# Designing a minibinder against bacterial calpastatin

The binder covers a patch of bacterial calpastatin where aromatic side chains and a proline lie beside a polar loop, with an arginine and a lysine supplying positive charge. The 92-residue minibinder meets this surface mainly through its fourth helix.

Target sequence: MKDAYNLQRFVDAQQPLFQQVLTELEAGQKRSHWMWFVFPQIQGLGRSDTARHYAITDLDEARAYLQHPVLGPRLEQCAAIIAPQVERSARQIFSSPDDMKLHSSMTLFSIAAPERPVFQKVLDTFFGGERDAMTVNLLSR

Starting binder: MSEVYKKSQELLEKFKKERDKKHLSEILELLDKEAKSASTGALEEYNKAAEEVIKYLKEAEDLKGDDDIKKLILHFDYLIDFVEFIIRRRAQ

The two are predicted to dock like this:
């Protein structure tokens, strides 16, 4: 079957560094630049070419991402690693502005797949259970 | 739409083609000016992020490898997105 959203772009970006991503998340301190293609956001939030390239266009792409046999499990794994880290803030783990990218990403996927509780758990831990208003607004367009 | 983002992306494209660090230095000047004009609590965090990028830029003497080019682009796109974050918080 063809990849209607070119989700392969995420697989390719993650392939050389995904173990490093896991190591940094487990340590509770992000140290390199991978946020765009590990915790993707809805289109319209970033201005850089990298942000635009890895933007998720709509809920259908977000659902396809989660159904992808590599990408879905990886995103759930990353979210599951950080959700219990109640001793640190998102800003302490990710720094600015990547803490806000986390908020946007977890909002997107919590709406796309409410039956998968891990994304809401991240929102509960770091954002008071609140959705990112910018993401909600962009999805409603 | 901010002209700083458009100019930064044009300079990144020149950097990809020419592999001349001066284009990256020009981007840093543009982003620094924009971040300082916003004058928010995030300026200190931006300055620390920019210092790390400058340090990496100095250490990346050997710009012949595609991996160095890719890493520098990600560092600069991170700073570009950081400036957007600062501007959005100023507007609130």
């Amino acid at each position: 079957m063809k990849d209607a959203y070119n989700l392969q772009r995420f697989v390719d970006a993650q392939q050389p560094l995904f173990q490093q991503v896991l190591t940094e998340l487990e340590a509770g301190q992000k140290r390199s630049h991978w946020m765009w293609f590990v915790f993707p956001q809805i289109q319209g939030l970033g201005r850089s070419d990298t942000a635009r390239h890895y933007a998720i266009t709509d809920l259908d792409e977000a659902r396809a991402y989660l159904q992808h046999p590599v990408l879905g499990p990886r995103l759930e794994q990353c979210a599951a690693i950080i959700a219990p880290q109640v001793e640190r803030s998102a800003r302490q783990i990710f720094s600015s502005p990547d803490d806000m990218k986390l908020h946007s990403s977890m909002t997107l996927f919590s709406i796309a797949a409410p039956e998968r509780p891990v994304f809401q758990k991240v929102l509960d831990t770091f954002f008071g259970g609140e959705r990112d208003a910018m993401t909600v607004n962009l999805l409603s367009r | 739409m901010s002209e700083v983002y458009k100019k930064s992306q044009e300079l990144l494209e020149k950097f990809k083609k020419e592999r001349d660090k001066k284009h990256l230095s020009e981007i840093l000047e543009l982003l620094d000016k924009e971040a300082k004009s916003a004058s928010t609590g995030a300026l200190e965090e931006y300055n620390k992020a920019a210092e790390e990028v400058i340090k990496y830029l100095k250490e990346a003497e050997d710009l012949k490898g595609d991996d160095d080019i890719k890493k520098l682009i990600l560092h600069f796109d991170y700073l570009i997105d950081f400036v957007e974050f600062i501007i959005r918080r100023r507007a609130q």

Every structure and binding outcome here is computed, and nothing is measured. Each mutant is built on the running best, initially the starting design, and its swaps carry forward only if it improves on that design. Swaps are always in the binder.

## Mutant 1

Q: Gln9 rests against target Asp49, and Phe82 against target Ser96 and Pro97. Would arginine in place of Gln9 and glutamine in place of Phe82 tighten or loosen the grip?

A: Loosen it greatly, the prediction says. No reliable binding arrangement emerges. Losing the ring against the proline may contribute, but the swaps cannot be separated.

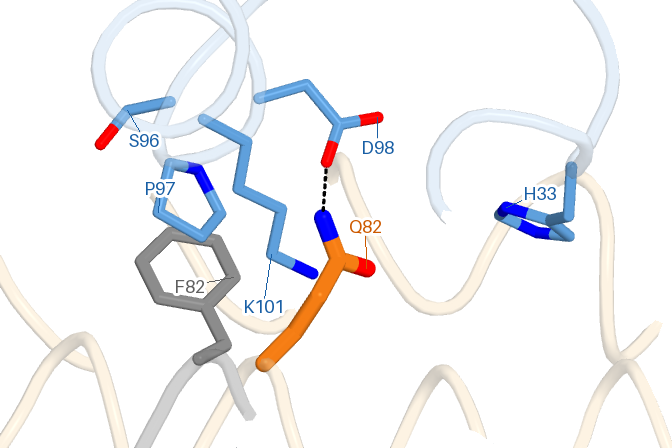
Glutamine in place of Phe82 near target Ser96 and Pro97, with the old side chain gray, the new one orange and target residues blue. Throughout, dashed lines are the polar contacts of just the one model drawn; some don't hold up in repeat predictions, and the text doesn't count them.

## Mutant 2

Q: Ile73 has no lasting target contact. Asp81 hydrogen-bonds to target Trp36, Ser48 and the backbone of Arg47 and Ser48, and salt-bridges target Lys101. Should I expect valine in place of Ile73 and glutamate in place of Asp81 to leave binding intact, or change it?

A: Change it, much for the worse, as modelled. Glu81 still reaches target Trp36 and Lys101, but loses the loop bonds and nears the target's negative Asp98. The longer acid probably fits poorly.

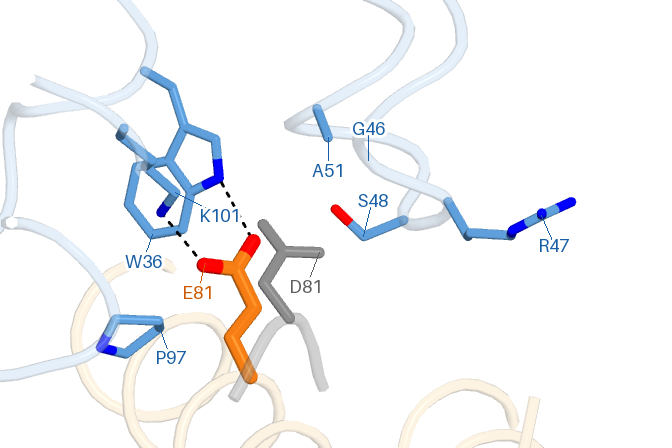
Glutamate in place of Asp81, near target Trp36, Ser48 and Lys101.

## Mutant 3

Q: Glu45 salt-bridges target Arg91 and hydrogen-bonds to target Ser96. Arg88 bonds to the target's Gly44 backbone and touches its Leu45 and Met134. With methionine in place of Glu45 and histidine in place of Arg88, does the mutant bind less or more avidly than the running best?

A: Far less avidly, by prediction. Its placement is uncertain, so contacts cannot explain the loss.

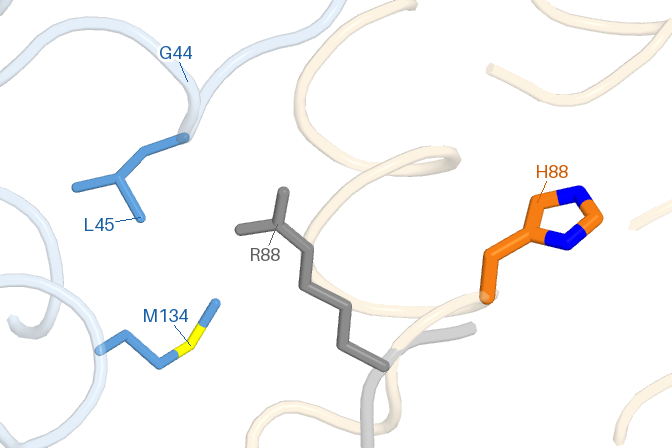
Histidine in place of Arg88, overlaid on the earlier pose near target Gly44, Leu45 and Met134.

## Mutant 4

Q: Tyr78 touches target His33, Trp36 and Pro97 and bonds to the target's Ser96 backbone. Glu84 salt-bridges target Arg47. Would histidine in place of Tyr78 and aspartate in place of Glu84 tighten or loosen the grip?

A: Tighten it, as computed, making this the running best. His78 keeps target His33 and Trp36, while Asp84 touches target Arg47 without the bridge. Binder Glu44 and Glu51 now pair with that arginine, and binder Asn47 leans on it. The smaller side chains may let the third helix engage.

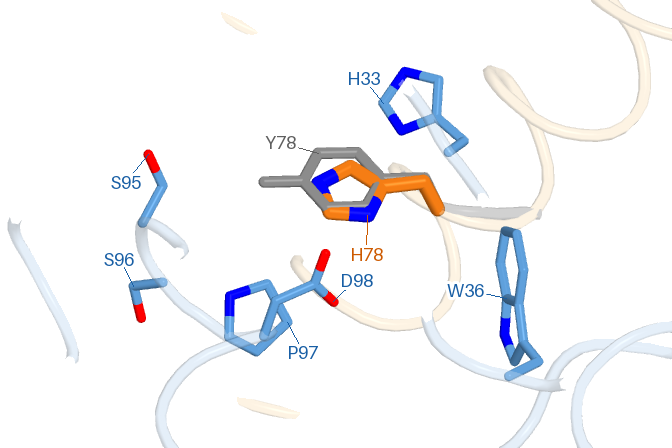
Histidine in place of Tyr78, near target His33, Trp36 and Pro97.

## Mutant 5

Q: Binder Asn47 touches target Arg47, and Asp81 holds the target's loop, Trp36 and Lys101. Should I expect glutamine in place of Asn47 and serine in place of Asp81 to preserve binding, or change it?

A: Change it, with a steep predicted decline and no dependable pose. Serine, short and uncharged, probably cannot sustain aspartate's network.

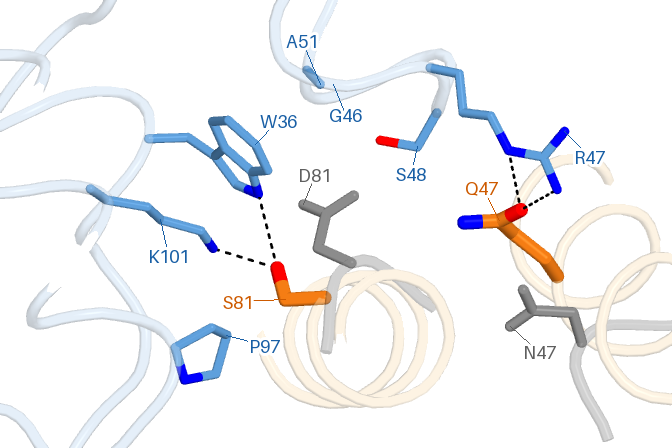
Serine in place of Asp81 and glutamine in place of Asn47, near target Trp36, Arg47 and Lys101.

## Mutant 6

Q: Glu51 pairs with target Arg47, and Arg88 now bonds to the target's Leu45 backbone. With serine in place of Glu51 and leucine in place of Arg88, does the mutant bind less or more avidly?

A: Much less avidly, as modelled. Ser51 loses steady contact, and Leu88 meets target Met134. Binder Asp84 gains bonds to target Arg47, but Asp81 loses its bond to that residue's backbone, perhaps a poor trade.

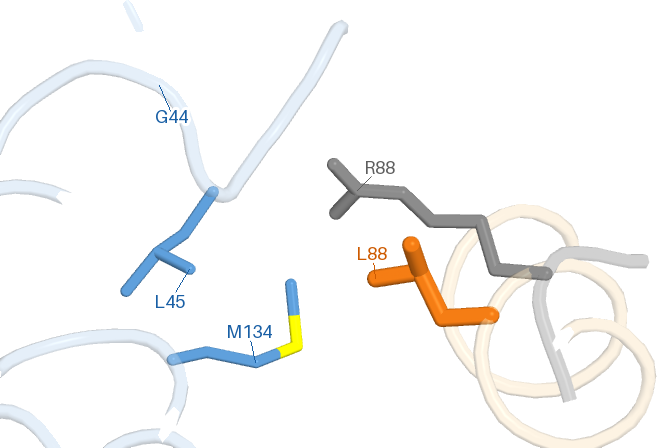
Leucine in place of Arg88, near target Leu45 and Met134.

## Mutant 7

Q: Binder Asn47 lies against target Arg47, while Asp67 has no consistent partner. Would isoleucine in place of Asn47 and leucine in place of Asp67 tighten or loosen the grip?

A: Tighten it, by prediction, so both swaps carry forward. Ile47 stays against target Arg47, which gains a salt bridge to binder Asp84 and loses the one to Glu51. Leu67 makes no steady contact. Isoleucine may suit the arginine's hydrocarbon stem, though either swap could be responsible.

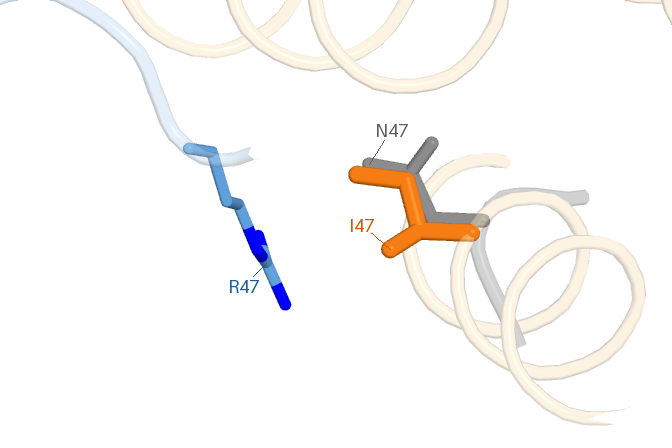
Isoleucine in place of Asn47, beside target Arg47.

## Mutant 8

Q: Lys70 has no regular target contact, and Phe82 covers target Pro97. Should I expect phenylalanine in place of Lys70 and leucine in place of Phe82 to leave binding intact, or change it?

A: Change it, for the better, as computed, and both swaps join the running best. Phe70 reaches target Ala13, and Leu82 retains target Pro97. Binder Leu67 and Leu74 pick up target Pro16 and Phe37, respectively. A broader nonpolar footprint plausibly explains the gain.

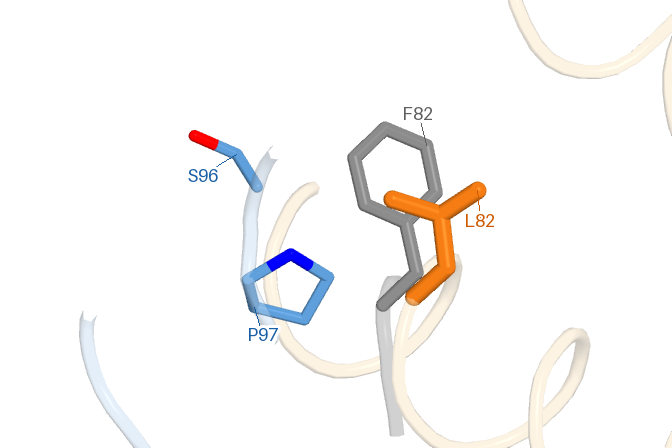
Leucine in place of Phe82, near target Ser96 and Pro97.

## Mutant 9

Q: Asp77 touches target Trp36 and Ser48 and bonds to target Thr50's side chain and backbone. Asp81 grips the neighbouring loop. With glutamate in place of both Asp77 and Asp81, does the mutant bind less or more avidly?

A: Less avidly, the prediction says. Both glutamates keep hydrogen bonds to target side chains but lose those to its backbone. Charge is unchanged, so length is the likely problem.

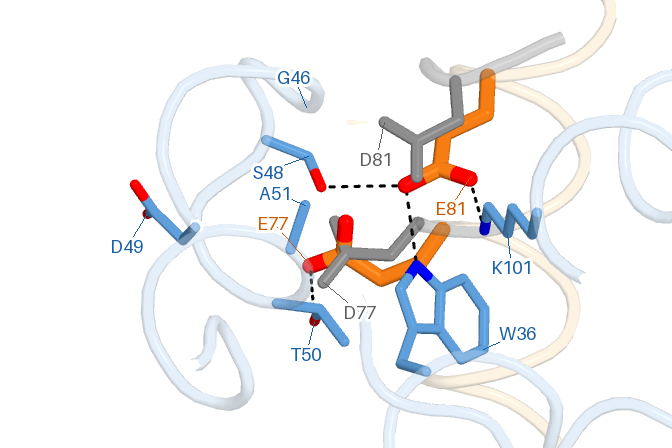
Glutamate in place of Asp77 and Asp81, near target Trp36, Ser48 and Thr50.

## Mutant 10

Q: His75 touches target His33, and Asp81 links the target's loop, Trp36 and Lys101. Would tyrosine in place of His75 and leucine in place of Asp81 tighten or loosen the grip?

A: Loosen it sharply, as modelled. Tyr75 keeps target His33, while Leu81 merely rests on target Pro97 and Lys101. Leucine's side chain offers neither hydrogen bonds nor charge, which probably drives the loss.

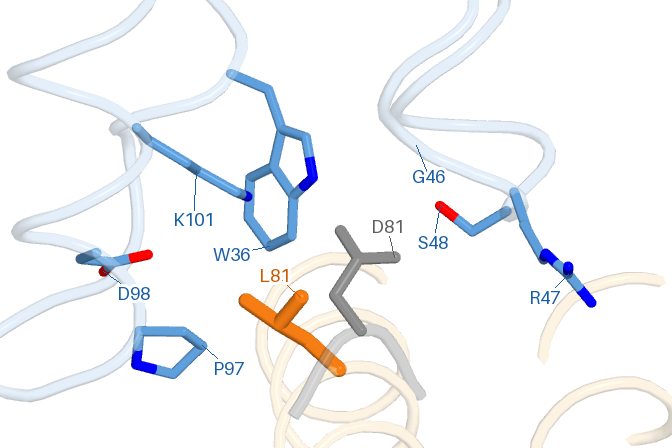
Leucine in place of Asp81, near target Trp36, Pro97 and Lys101.

## Mutant 11

Q: Asp81 bonds to the target's loop, and Asp84 salt-bridges target Arg47. Should I expect tryptophan in place of Asp81 and asparagine in place of Asp84 to preserve binding, or change it?

A: Change it, far for the worse, by prediction. No trustworthy pose appears. Added bulk and lost negative charge could both disrupt this positive site.

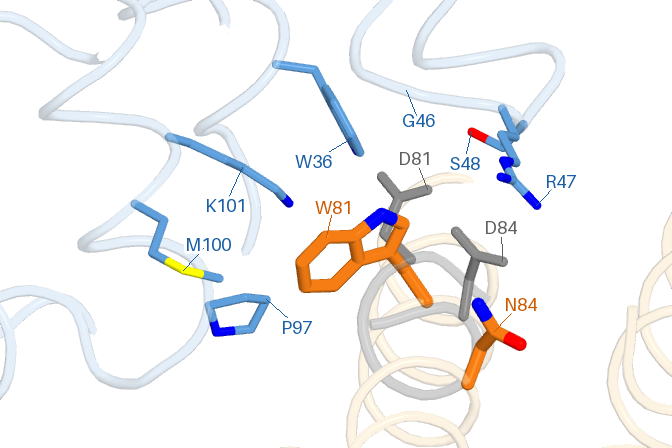
Tryptophan in place of Asp81 and asparagine in place of Asp84, near target Arg47 and Lys101.

## Mutant 12

Q: Binder Ile47 touches target Arg47, and Asp77 bonds to target Thr50. With asparagine in place of both Ile47 and Asp77, does the mutant bind less or more avidly?

A: Less avidly, as computed. Binder Asn47 loses steady contact, and Asn77 bonds to target Thr50's side chain but not its backbone. Binder Asp81 also loses its bonds to the loop backbone, suggesting these contacts depend on one another.

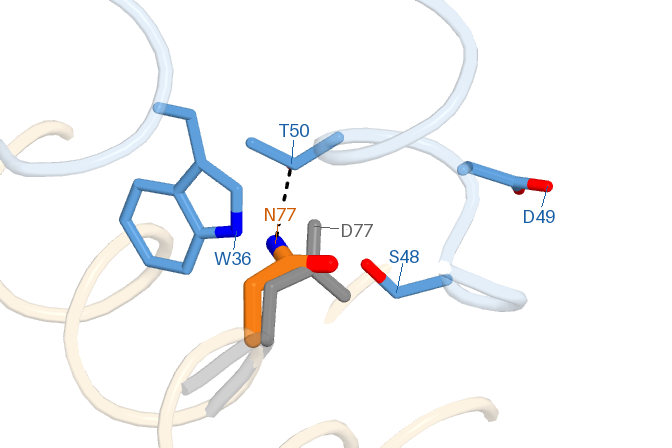
Asparagine in place of Asp77, near target Trp36, Ser48 and Thr50.

## Mutant 13

Q: Leu74 nestles against target Trp36 and Phe37, while Arg88 now only grazes target Leu45. Would valine in place of Leu74 and tryptophan in place of Arg88 tighten or loosen the grip?

A: Loosen it greatly, by prediction. Val74 keeps both partners and adds target His33, while Trp88 finds no lasting partner. These contacts do not explain so large a drop.

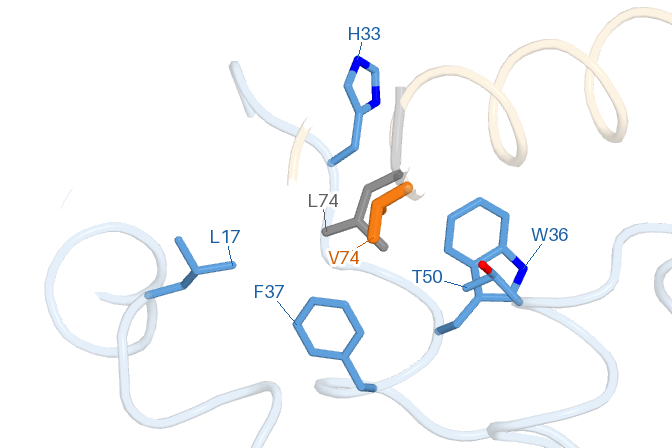
Valine in place of Leu74, near target His33, Trp36 and Phe37.

## Mutant 14

Q: Binder Ile47 meets target Arg47, and Leu74 meets target Trp36 and Phe37. Should I expect leucine in place of Ile47 and tryptophan in place of Leu74 to leave binding intact, or change it?

A: Change it, much for the worse, as modelled. Both positions keep their partners, and Trp74 adds target Leu17. However, binder Glu44 loses target Arg47, and Leu67 loses target Pro16. The large ring may shift the binder.

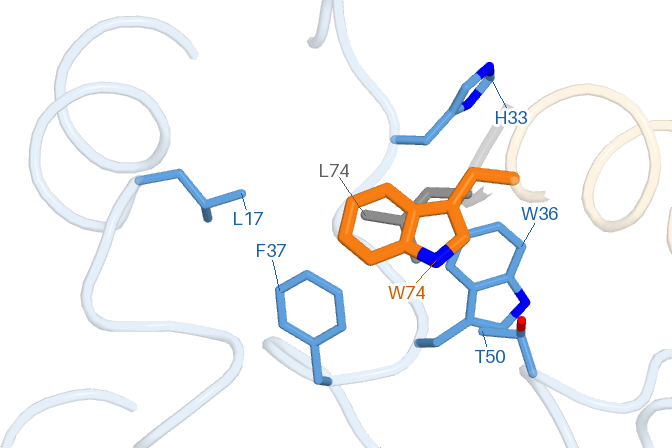
Tryptophan in place of Leu74, near target Leu17, Trp36 and Phe37.

## Mutant 15

Q: Leu74 sits on target Trp36 and Phe37, and Arg88 brushes target Leu45. With tyrosine in place of Leu74 and methionine in place of Arg88, does the mutant bind less or more avidly?

A: Less avidly, the prediction says. Tyr74 adds target Thr50 and Met88 reaches target Met134, but binder Leu67 leaves target Pro16 and Asp84 loses its salt bridge. Bulk at position 74 may again displace other contacts.

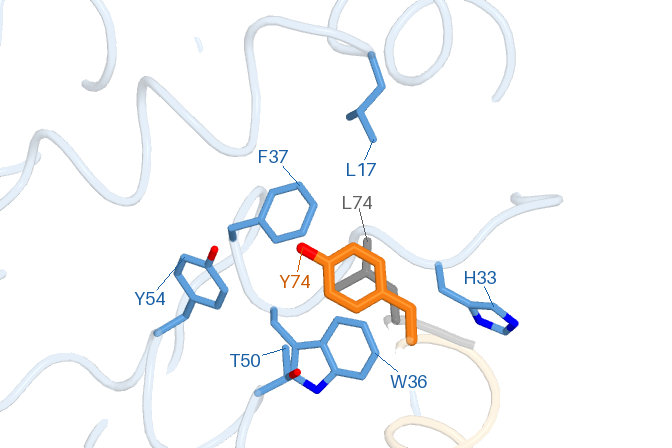
Tyrosine in place of Leu74, near target Trp36, Phe37 and Thr50.

## Mutant 16

Q: His75 rests on target His33, and Asp84 pairs with target Arg47. Would asparagine in place of His75 and proline in place of Asp84 tighten or loosen the grip?

A: Loosen it severely, as computed. The new residues scarcely reach those partners, and binder Asp81 loses its bridge to target Lys101. Proline lacks a backbone amide hydrogen and may distort the helix.

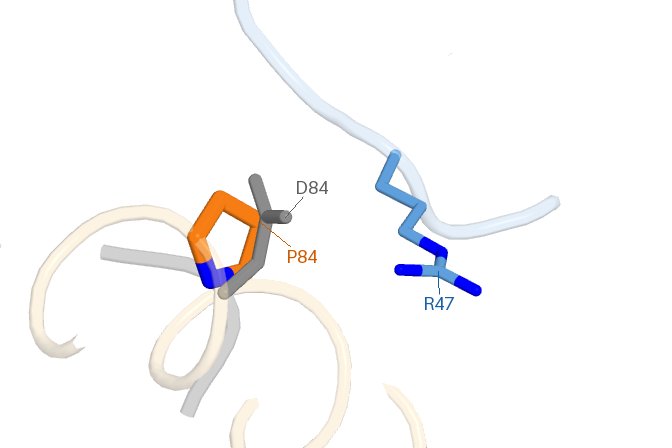
Proline in place of Asp84, beside target Arg47.

## What this target wants

The best design overall is mutant 8, predicted to bind far better than the start. It carries Ile47, Leu67, Phe70, His78, Leu82 and Asp84.

Final binder: MSEVYKKSQELLEKFKKERDKKHLSEILELLDKEAKSASTGALEEYIKAAEEVIKYLKEAEDLKGDLDIFKLILHFDHLIDLVDFIIRRRAQ

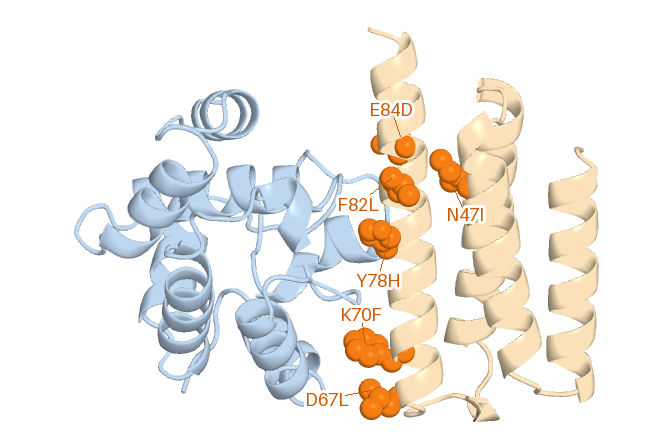
The final complex, with the target pale blue, the binder pale orange and side chains that differ from the start as orange spheres.

The swaps all come in pairs, so lessons about single positions are inferences. The predictions favor short acids at binder positions 77 and 81, where aspartates bond to the backbone of target Arg47, Ser48 and Thr50, and Asp81 also engages target Trp36 and Lys101. They favor flanking target Arg47 with binder acids, Glu44 and Asp84, and a nonpolar side chain, Ile47.

Around this polar centre, the favored binder spreads its packing. Its Leu67 and Phe70 cover target Pro16 and Ala13, and its Leu74 meets target Trp36 and Phe37. Its His75 and His78 rings lie against target His33, while its Leu82 and Phe85 cover target Pro97.

The predictions argue against lengthening or neutralizing binder Asp77 and Asp81, resizing Leu74, making position 82 polar, or putting proline in the contact helix. Every mutant replacing binder Arg88 also fares worse, despite its slight final contact. New contacts appear most useful when they leave the aspartates' bonds to the target backbone intact.